User: The target is large ribosomal subunit protein uL22 from a Verrucomicrobiota bacterium.

Target sequence: MQVHAITKNVHMSAQKMREVVRQIQGLPALRAQAVLEVVPRKGARVVAKTLKSAIANAEDLKTHHKEYSDLDTDHLVIKEAVAQTASTQKRFTPKARGSAGPILKRSCHVKIVLSDNKNHEQELQ

Starting minibinder: PLEIYTYATDEDGKIYIAKYIVDEDDNLILVIAAGPVPDVTEEEVSNAEGFFRIAERYEEYFLNQ

Predicted complex (target, then binder):
Amino acid sequence: MQVHAITKNVHMSAQKMREVVRQIQGLPALRAQAVLEVVPRKGARVVAKTLKSAIANAEDLKTHHKEYSDLDTDHLVIKEAVAQTASTQKRFTPKARGSAGPILKRSCHVKIVLSDNKNHEQELQ
Amino acid sequence: PLEIYTYATDEDGKIYIAKYIVDEDDNLILVIAAGPVPDVTEEEVSNAEGFFRIAERYEEYFLNQ
């Protein structure tokens, strides 16, 4: 089972955000939270909140829905952590800002996919 | 303020969504939780822009309660 969290319109370029998210790619969610606390980048806070939201949603689902009773919220793994360029536009006056400006506001979406992957720790078949 | 949208898909393809915000004090606040949402597919939520449209539709519903 998978849980997805996407933080919308983060005021940081996708390129900068990718430096943060690749540090947690494939880690257990709880370990990734600890890693993000020591990353000295502004984006780490955003990724940590995205991750916390995904965990909180998974716990809510497990508690409130019978279909999710098998969700292993203690062993969630980051299946995917990506930053995507956001398609946000800024209004500007023509020619008063030249052909370029304001420059596109550097923003991205941060997506985290958590999986309990019941077979992740399954070394026995 | 950061807006965070979450979703999960069960074995039947039913989708559960939530929206959180982060306030100025770094508190994570649950704004909306809805599910199962009956008219949504996994393809629609796998795309970030598609997911935002679906979540915004359900946000409007809850704001009108």

All structures and effects here come from computation, not experiment.

I need a binder at least as good as the starting baseline. Does the L2F, Y20S, E49K mutant clear that bar?

Advisor: No, it is predicted to fall far short, with no reliable bound structure. In the baseline, Leu2 touches target Thr7 and Val46, Tyr20 lies against target Ser53, Ala56 and Asn57, and Glu49 hydrogen-bonds to target His109. This mutant alone cannot show which edit matters.

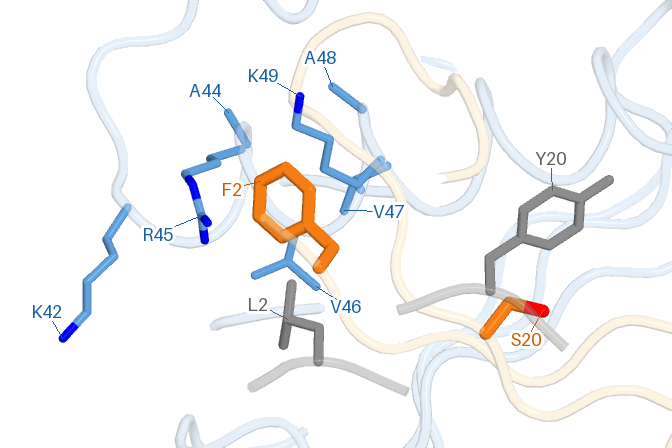
L2F and Y20S overlaid on the baseline pose near target Arg45, Val46 and Lys49, with old side chains gray, new ones orange and target residues blue. In every panel, a dashed line is a polar contact in that particular model; the description keeps to bonds found in a majority of the models.

User: Is Y20I predicted to be the better binder?

Advisor: No, far worse, and its placement is uncertain. Besides packing on the target helix, binder Tyr20 hydrogen-bonds to the backbone of target Asn57. Isoleucine has neither the reach nor a polar tip, which may explain the loss.

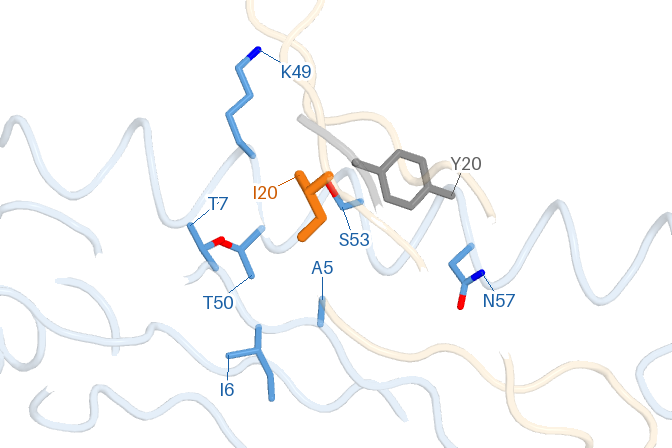
Y20I overlaid on the baseline pose near target Ser53 and Asn57.

User: Is binding preserved with E49K alone?

Advisor: No, predicted binding drops sharply, with no dependable pose. Reversing the charge probably sacrifices binder Glu49's hydrogen bond to target His109.

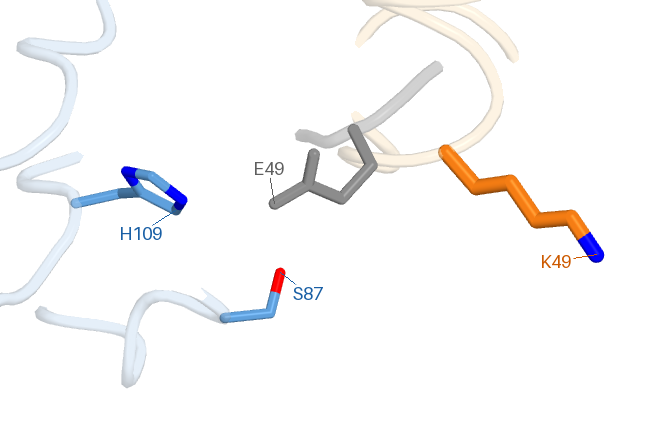
E49K overlaid on the baseline pose near target Ser87 and His109.

User: Does A48P at least match the baseline?

Advisor: Yes, it is predicted to surpass it and becomes the baseline. Binder Ala48 touches target Ile6 and His109, while proline keeps only Ile6, so the contacts don't explain the gain. Proline may steady the start of this binder helix.

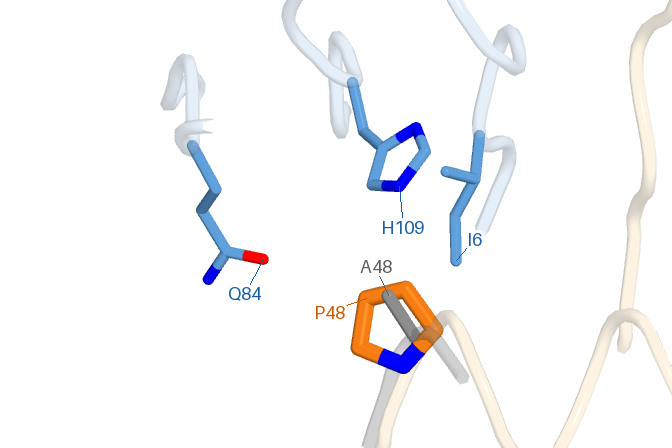
A48P beside target Ile6, Gln84 and His109.

User: Is Y20H expected to bind better?

Advisor: No, it is predicted worse, so tyrosine stays. Binder His20 packs on target Ser53, Ala56 and Asn57, but the hydrogen bond moves from the backbone of Asn57 to that of Ser53. The shorter ring seems only a partial substitute.

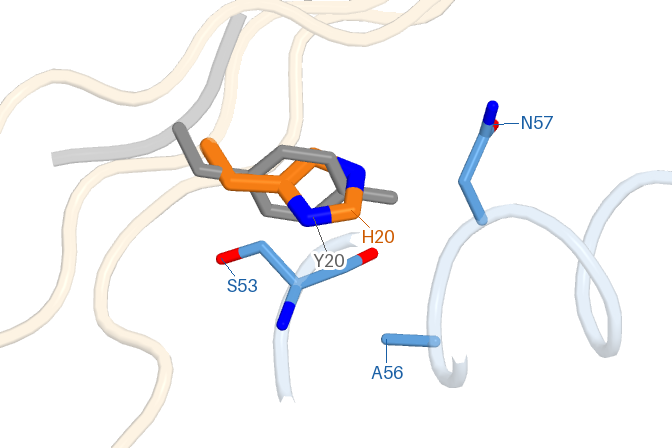
Y20H beside target Ser53, Ala56 and Asn57.

User: Does binding hold up with T6V?

Advisor: It is predicted to improve, and the edit joins the baseline. Binder Thr6 touches target Ala5, Ser53 and Asn57, hydrogen-bonding to the last. Valine keeps only the packing on Ala5 and Asn57, while binder Tyr20 regains contact with target Ala56. A nonpolar, strand-favoring side chain apparently outweighs that hydrogen bond.

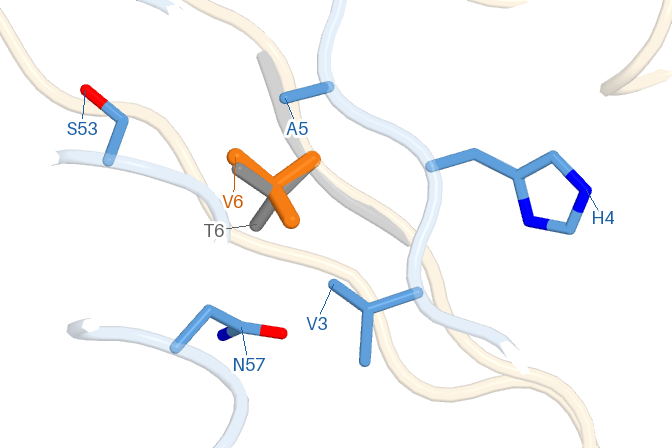
T6V near target Ala5, Ser53 and Asn57.

User: Is the E3L, V22S, L28I mutant at least as good as the baseline?

Advisor: No, it is predicted far worse and has no trustworthy pose. In the baseline, Glu3 pairs backbones with target Lys8, Val22 touches target Lys49, and Leu28 rests on target Lys52 and Ser53. Disturbed packing on the target helix is plausible, but the edits are confounded.

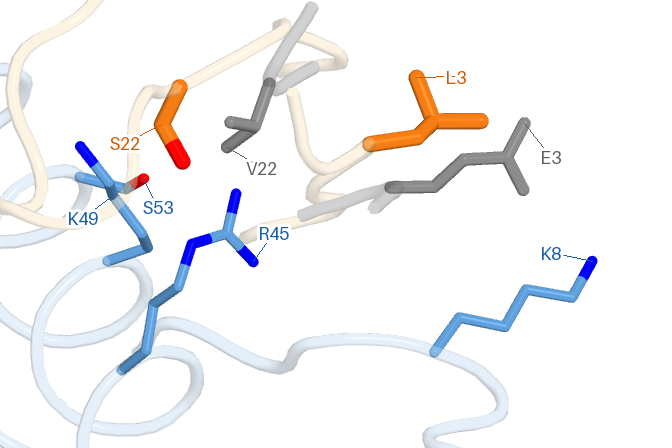
E3L and V22S overlaid on the baseline pose near target Lys8 and Lys49.

User: Is the L2K, Y7E, D10E mutant predicted to bind better?

Advisor: No, far worse, with no convincing complex. Binder Leu2 packs on target Thr7, Val46 and Lys49, Tyr7 pairs with and packs on target His4, and Asp10 contacts target Tyr68. The edits put charges at two packing positions and keep an acid near target Glu67, any of which could be unfavorable.

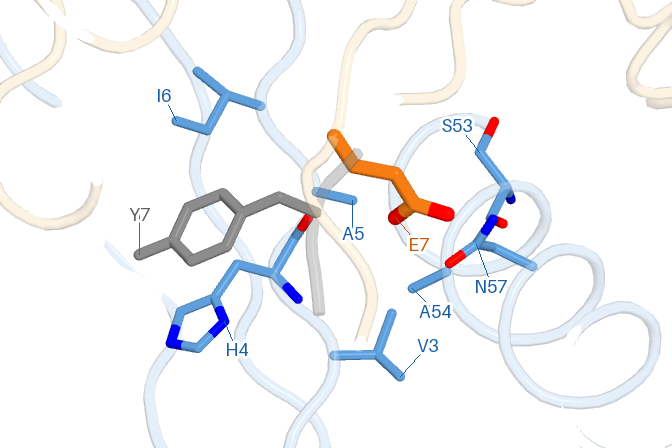
Y7E overlaid on the baseline pose near target Val3, His4 and Ala5.

User: Is binding preserved with L28I alone?

Advisor: No, it is predicted to be greatly reduced. Binder Ile28 keeps target Lys52 but loses Ser53. Binder Tyr20 also loses target Ser53 and Ala56, and trades its bond to the Asn57 backbone for another to that residue. New contacts with target Gln84 and Lys111 don't compensate. Leucine's shape seems to help seat Tyr20.

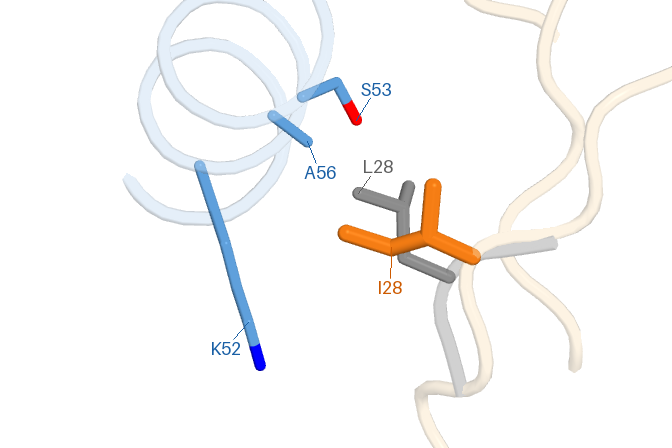
L28I beside target Lys52, Ser53 and Ala56.

User: Does the Y7M, L28Y, P48A mutant reach the baseline's level?

Advisor: No, the prediction is far worse, without a reliable placement. It removes the binder's ring against target His4, enlarges the side chain facing target Lys52 and Ser53, and undoes the helpful proline by target Ile6. Their individual costs are unknown.

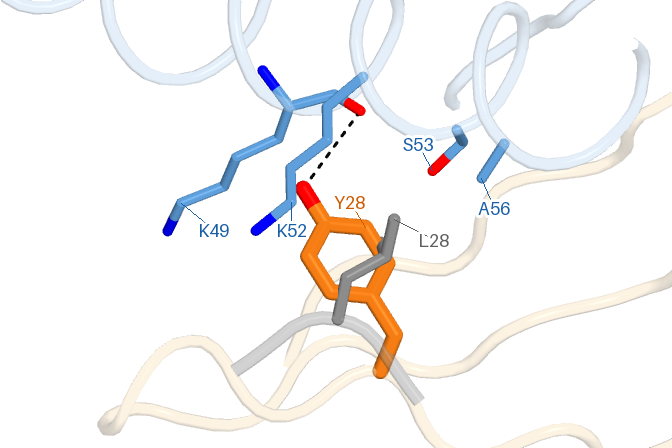
L28Y near target Lys49, Lys52, Ser53 and Ala56.

User: Is the Y16F, A18P, D26E mutant the better predicted binder?

Advisor: No, it is far worse, and no credible pose emerges. Binder Tyr16 packs on target Leu61, His65 and Tyr68, Ala18 grazes target Asn57, and Asp26 forms salt bridges with target Arg45 and Lys49. Proline could disrupt the binder strand, although the lost hydroxyl or longer acid may also matter.

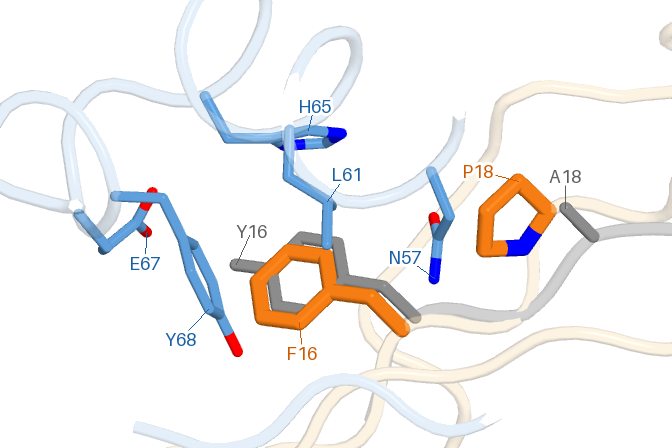
Y16F and A18P overlaid on the baseline pose near target Asn57, Leu61, His65 and Tyr68.

User: Is binding maintained in the T9I, S46K, F51L mutant?

Advisor: Yes, and predicted to improve, so all three edits enter the baseline. Binder Thr9 only brushes target Gln2 and Tyr68, whereas Ile9 makes a backbone hydrogen bond to Tyr68. Binder Lys46 has no lasting contact where serine grazed target Lys111, and Leu51, like phenylalanine, scarcely reaches target Ile6. Binder Lys14 gains a salt bridge with target Glu67, while binder Ala8 loses target Val3. No single edit can take the credit.

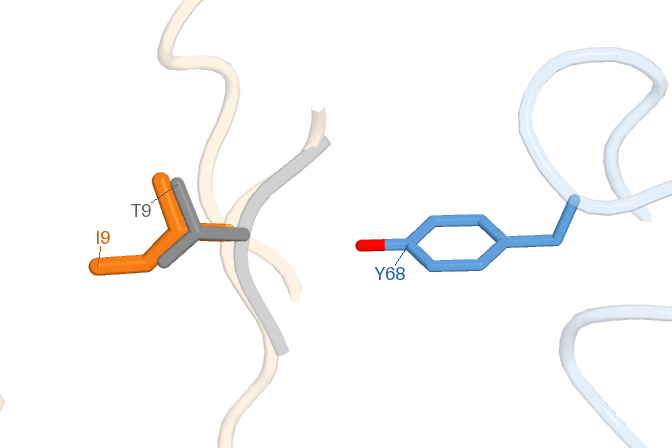
T9I beside target Tyr68.

User: Does A18Q meet the new bar?

Advisor: No, it is predicted to miss by a wide margin. Where alanine only skims target Asn57, binder Gln18 packs on it and hydrogen-bonds to it and to target Asp60. However, binder Lys14, Tyr20 and Leu2 lose target Glu67, Ala56 and Lys49, respectively. The larger side chain may shift the binder out of its best fit.

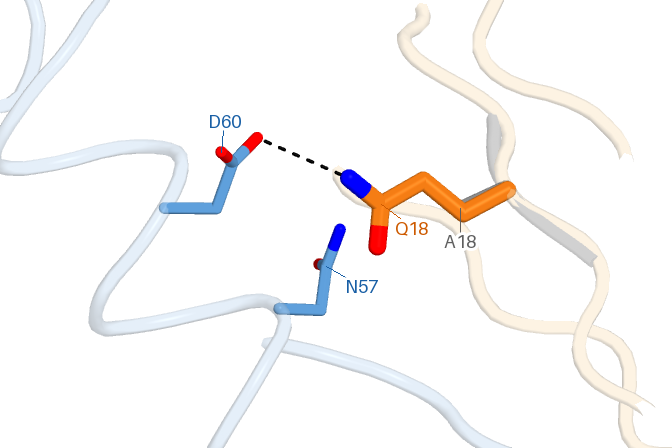
A18Q beside target Asn57 and Asp60.

User: Is the E3S, L28F, A33P mutant predicted to bind better?

Advisor: No, much worse. Binder Ser3 keeps the backbone pairing with target Lys8, and Pro33 loses alanine's faint contact with target Asp60. Binder Phe28 keeps target Lys52 but trades Ser53 for Lys49, and Tyr20 loses target Ser53, Ala56 and its bond to the Asn57 backbone. The resemblance to L28I suggests position 28, without isolating it.

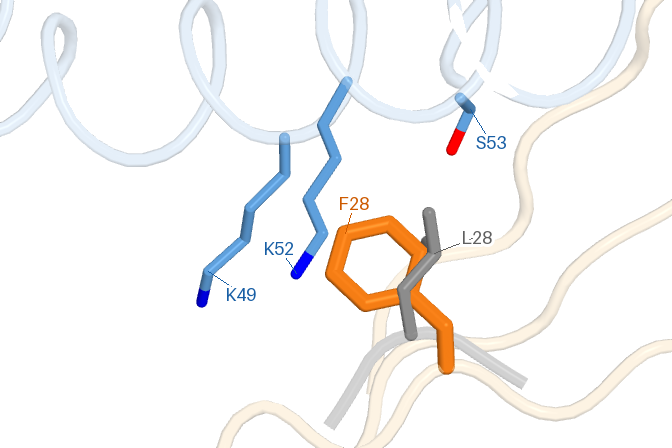
L28F beside target Lys49, Lys52 and Ser53.

User: Is binding preserved with Y5W?

Advisor: No, a large drop is predicted. Binder Trp5 still pairs backbones with target Ile6 but lacks tyrosine's packing on target Lys8. Binder Leu2 loses target Lys49, and Tyr20 loses its bond to the target Asn57 backbone. The bulkier ring probably fits poorly.

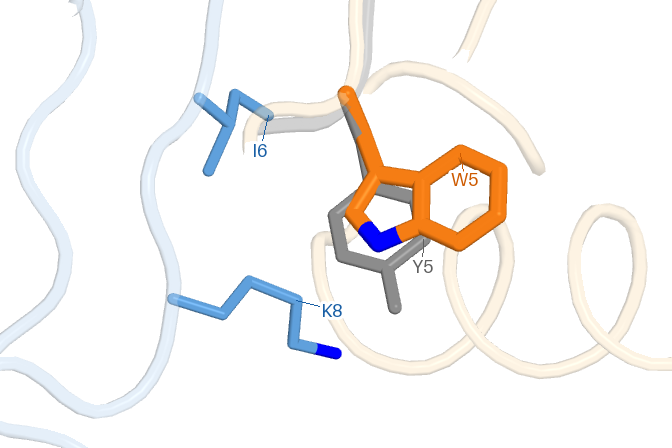
Y5W beside target Ile6 and Lys8.

User: Does the E3S, Y16L, F52R mutant equal or beat the baseline?

Advisor: No, it is predicted far worse, with its position unresolved. Alongside the edit opposite target Lys8, it removes two binder rings: Tyr16 on target Leu61, His65 and Tyr68, and Phe52 on target Ile6, Lys8 and His109. Lost packing or arginine's charge near Lys8 could be responsible.

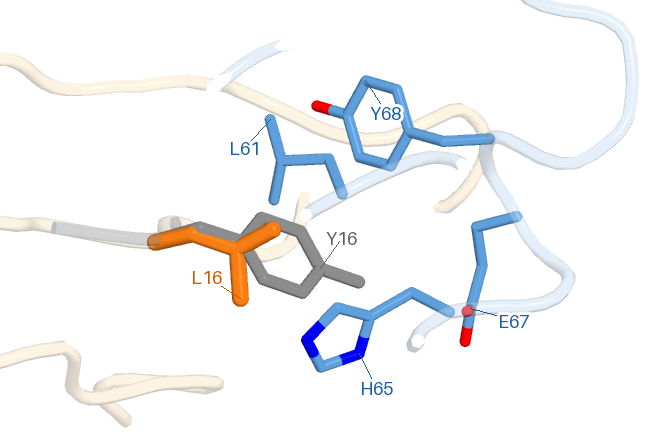
Y16L overlaid on the baseline pose near target Leu61, His65, Glu67 and Tyr68.

User: Which design is best overall, and what does this target want?

Advisor: The best carries T6V, T9I, S46K, A48P and F51L, and is predicted to bind far better than the start, with a confidently modelled interface.

Final sequence: PLEIYVYAIDEDGKIYIAKYIVDEDDNLILVIAAGPVPDVTEEEVKNPEGLFRIAERYEEYFLNQ

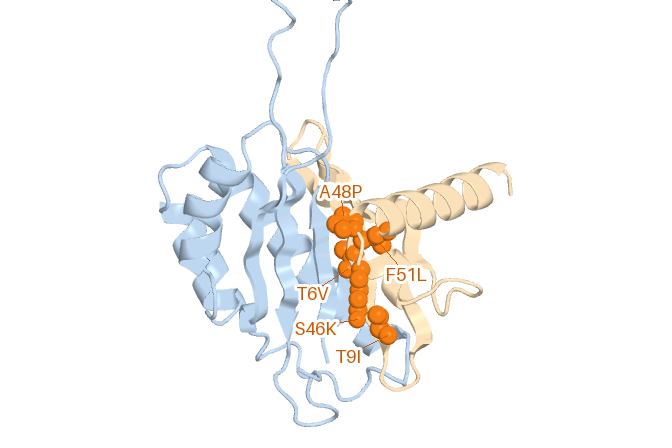
The final complex, with the target pale blue, the binder pale orange and the changed side chains as orange spheres.

The predictions favor a binder strand whose residues 3, 5 and 7 pair backbones with target Lys8, Ile6 and His4, with tyrosine at 5 and valine at 6. Against the target helix, they favor binder Tyr20's long, hydroxyl-tipped ring, leucine at 28 and a small residue at 18. Near target Ile6 and His109, they prefer binder Pro48 and Glu49.

The model also uses nonpolar binder Leu2, Ile4 and Val22, aromatic Tyr7, Tyr16 and Phe52, and salt bridges from binder Asp26 to target Arg45 and Lys49, Glu56 to target Lys8, and Lys14 to target Glu67. None of these is tested alone.

The predictions argue against shortening binder Tyr20, reshaping Leu28, enlarging Tyr5 or Ala18, and reversing the charge at 49. Extra hydrogen bonds seem a poor trade when they disturb the surrounding fit.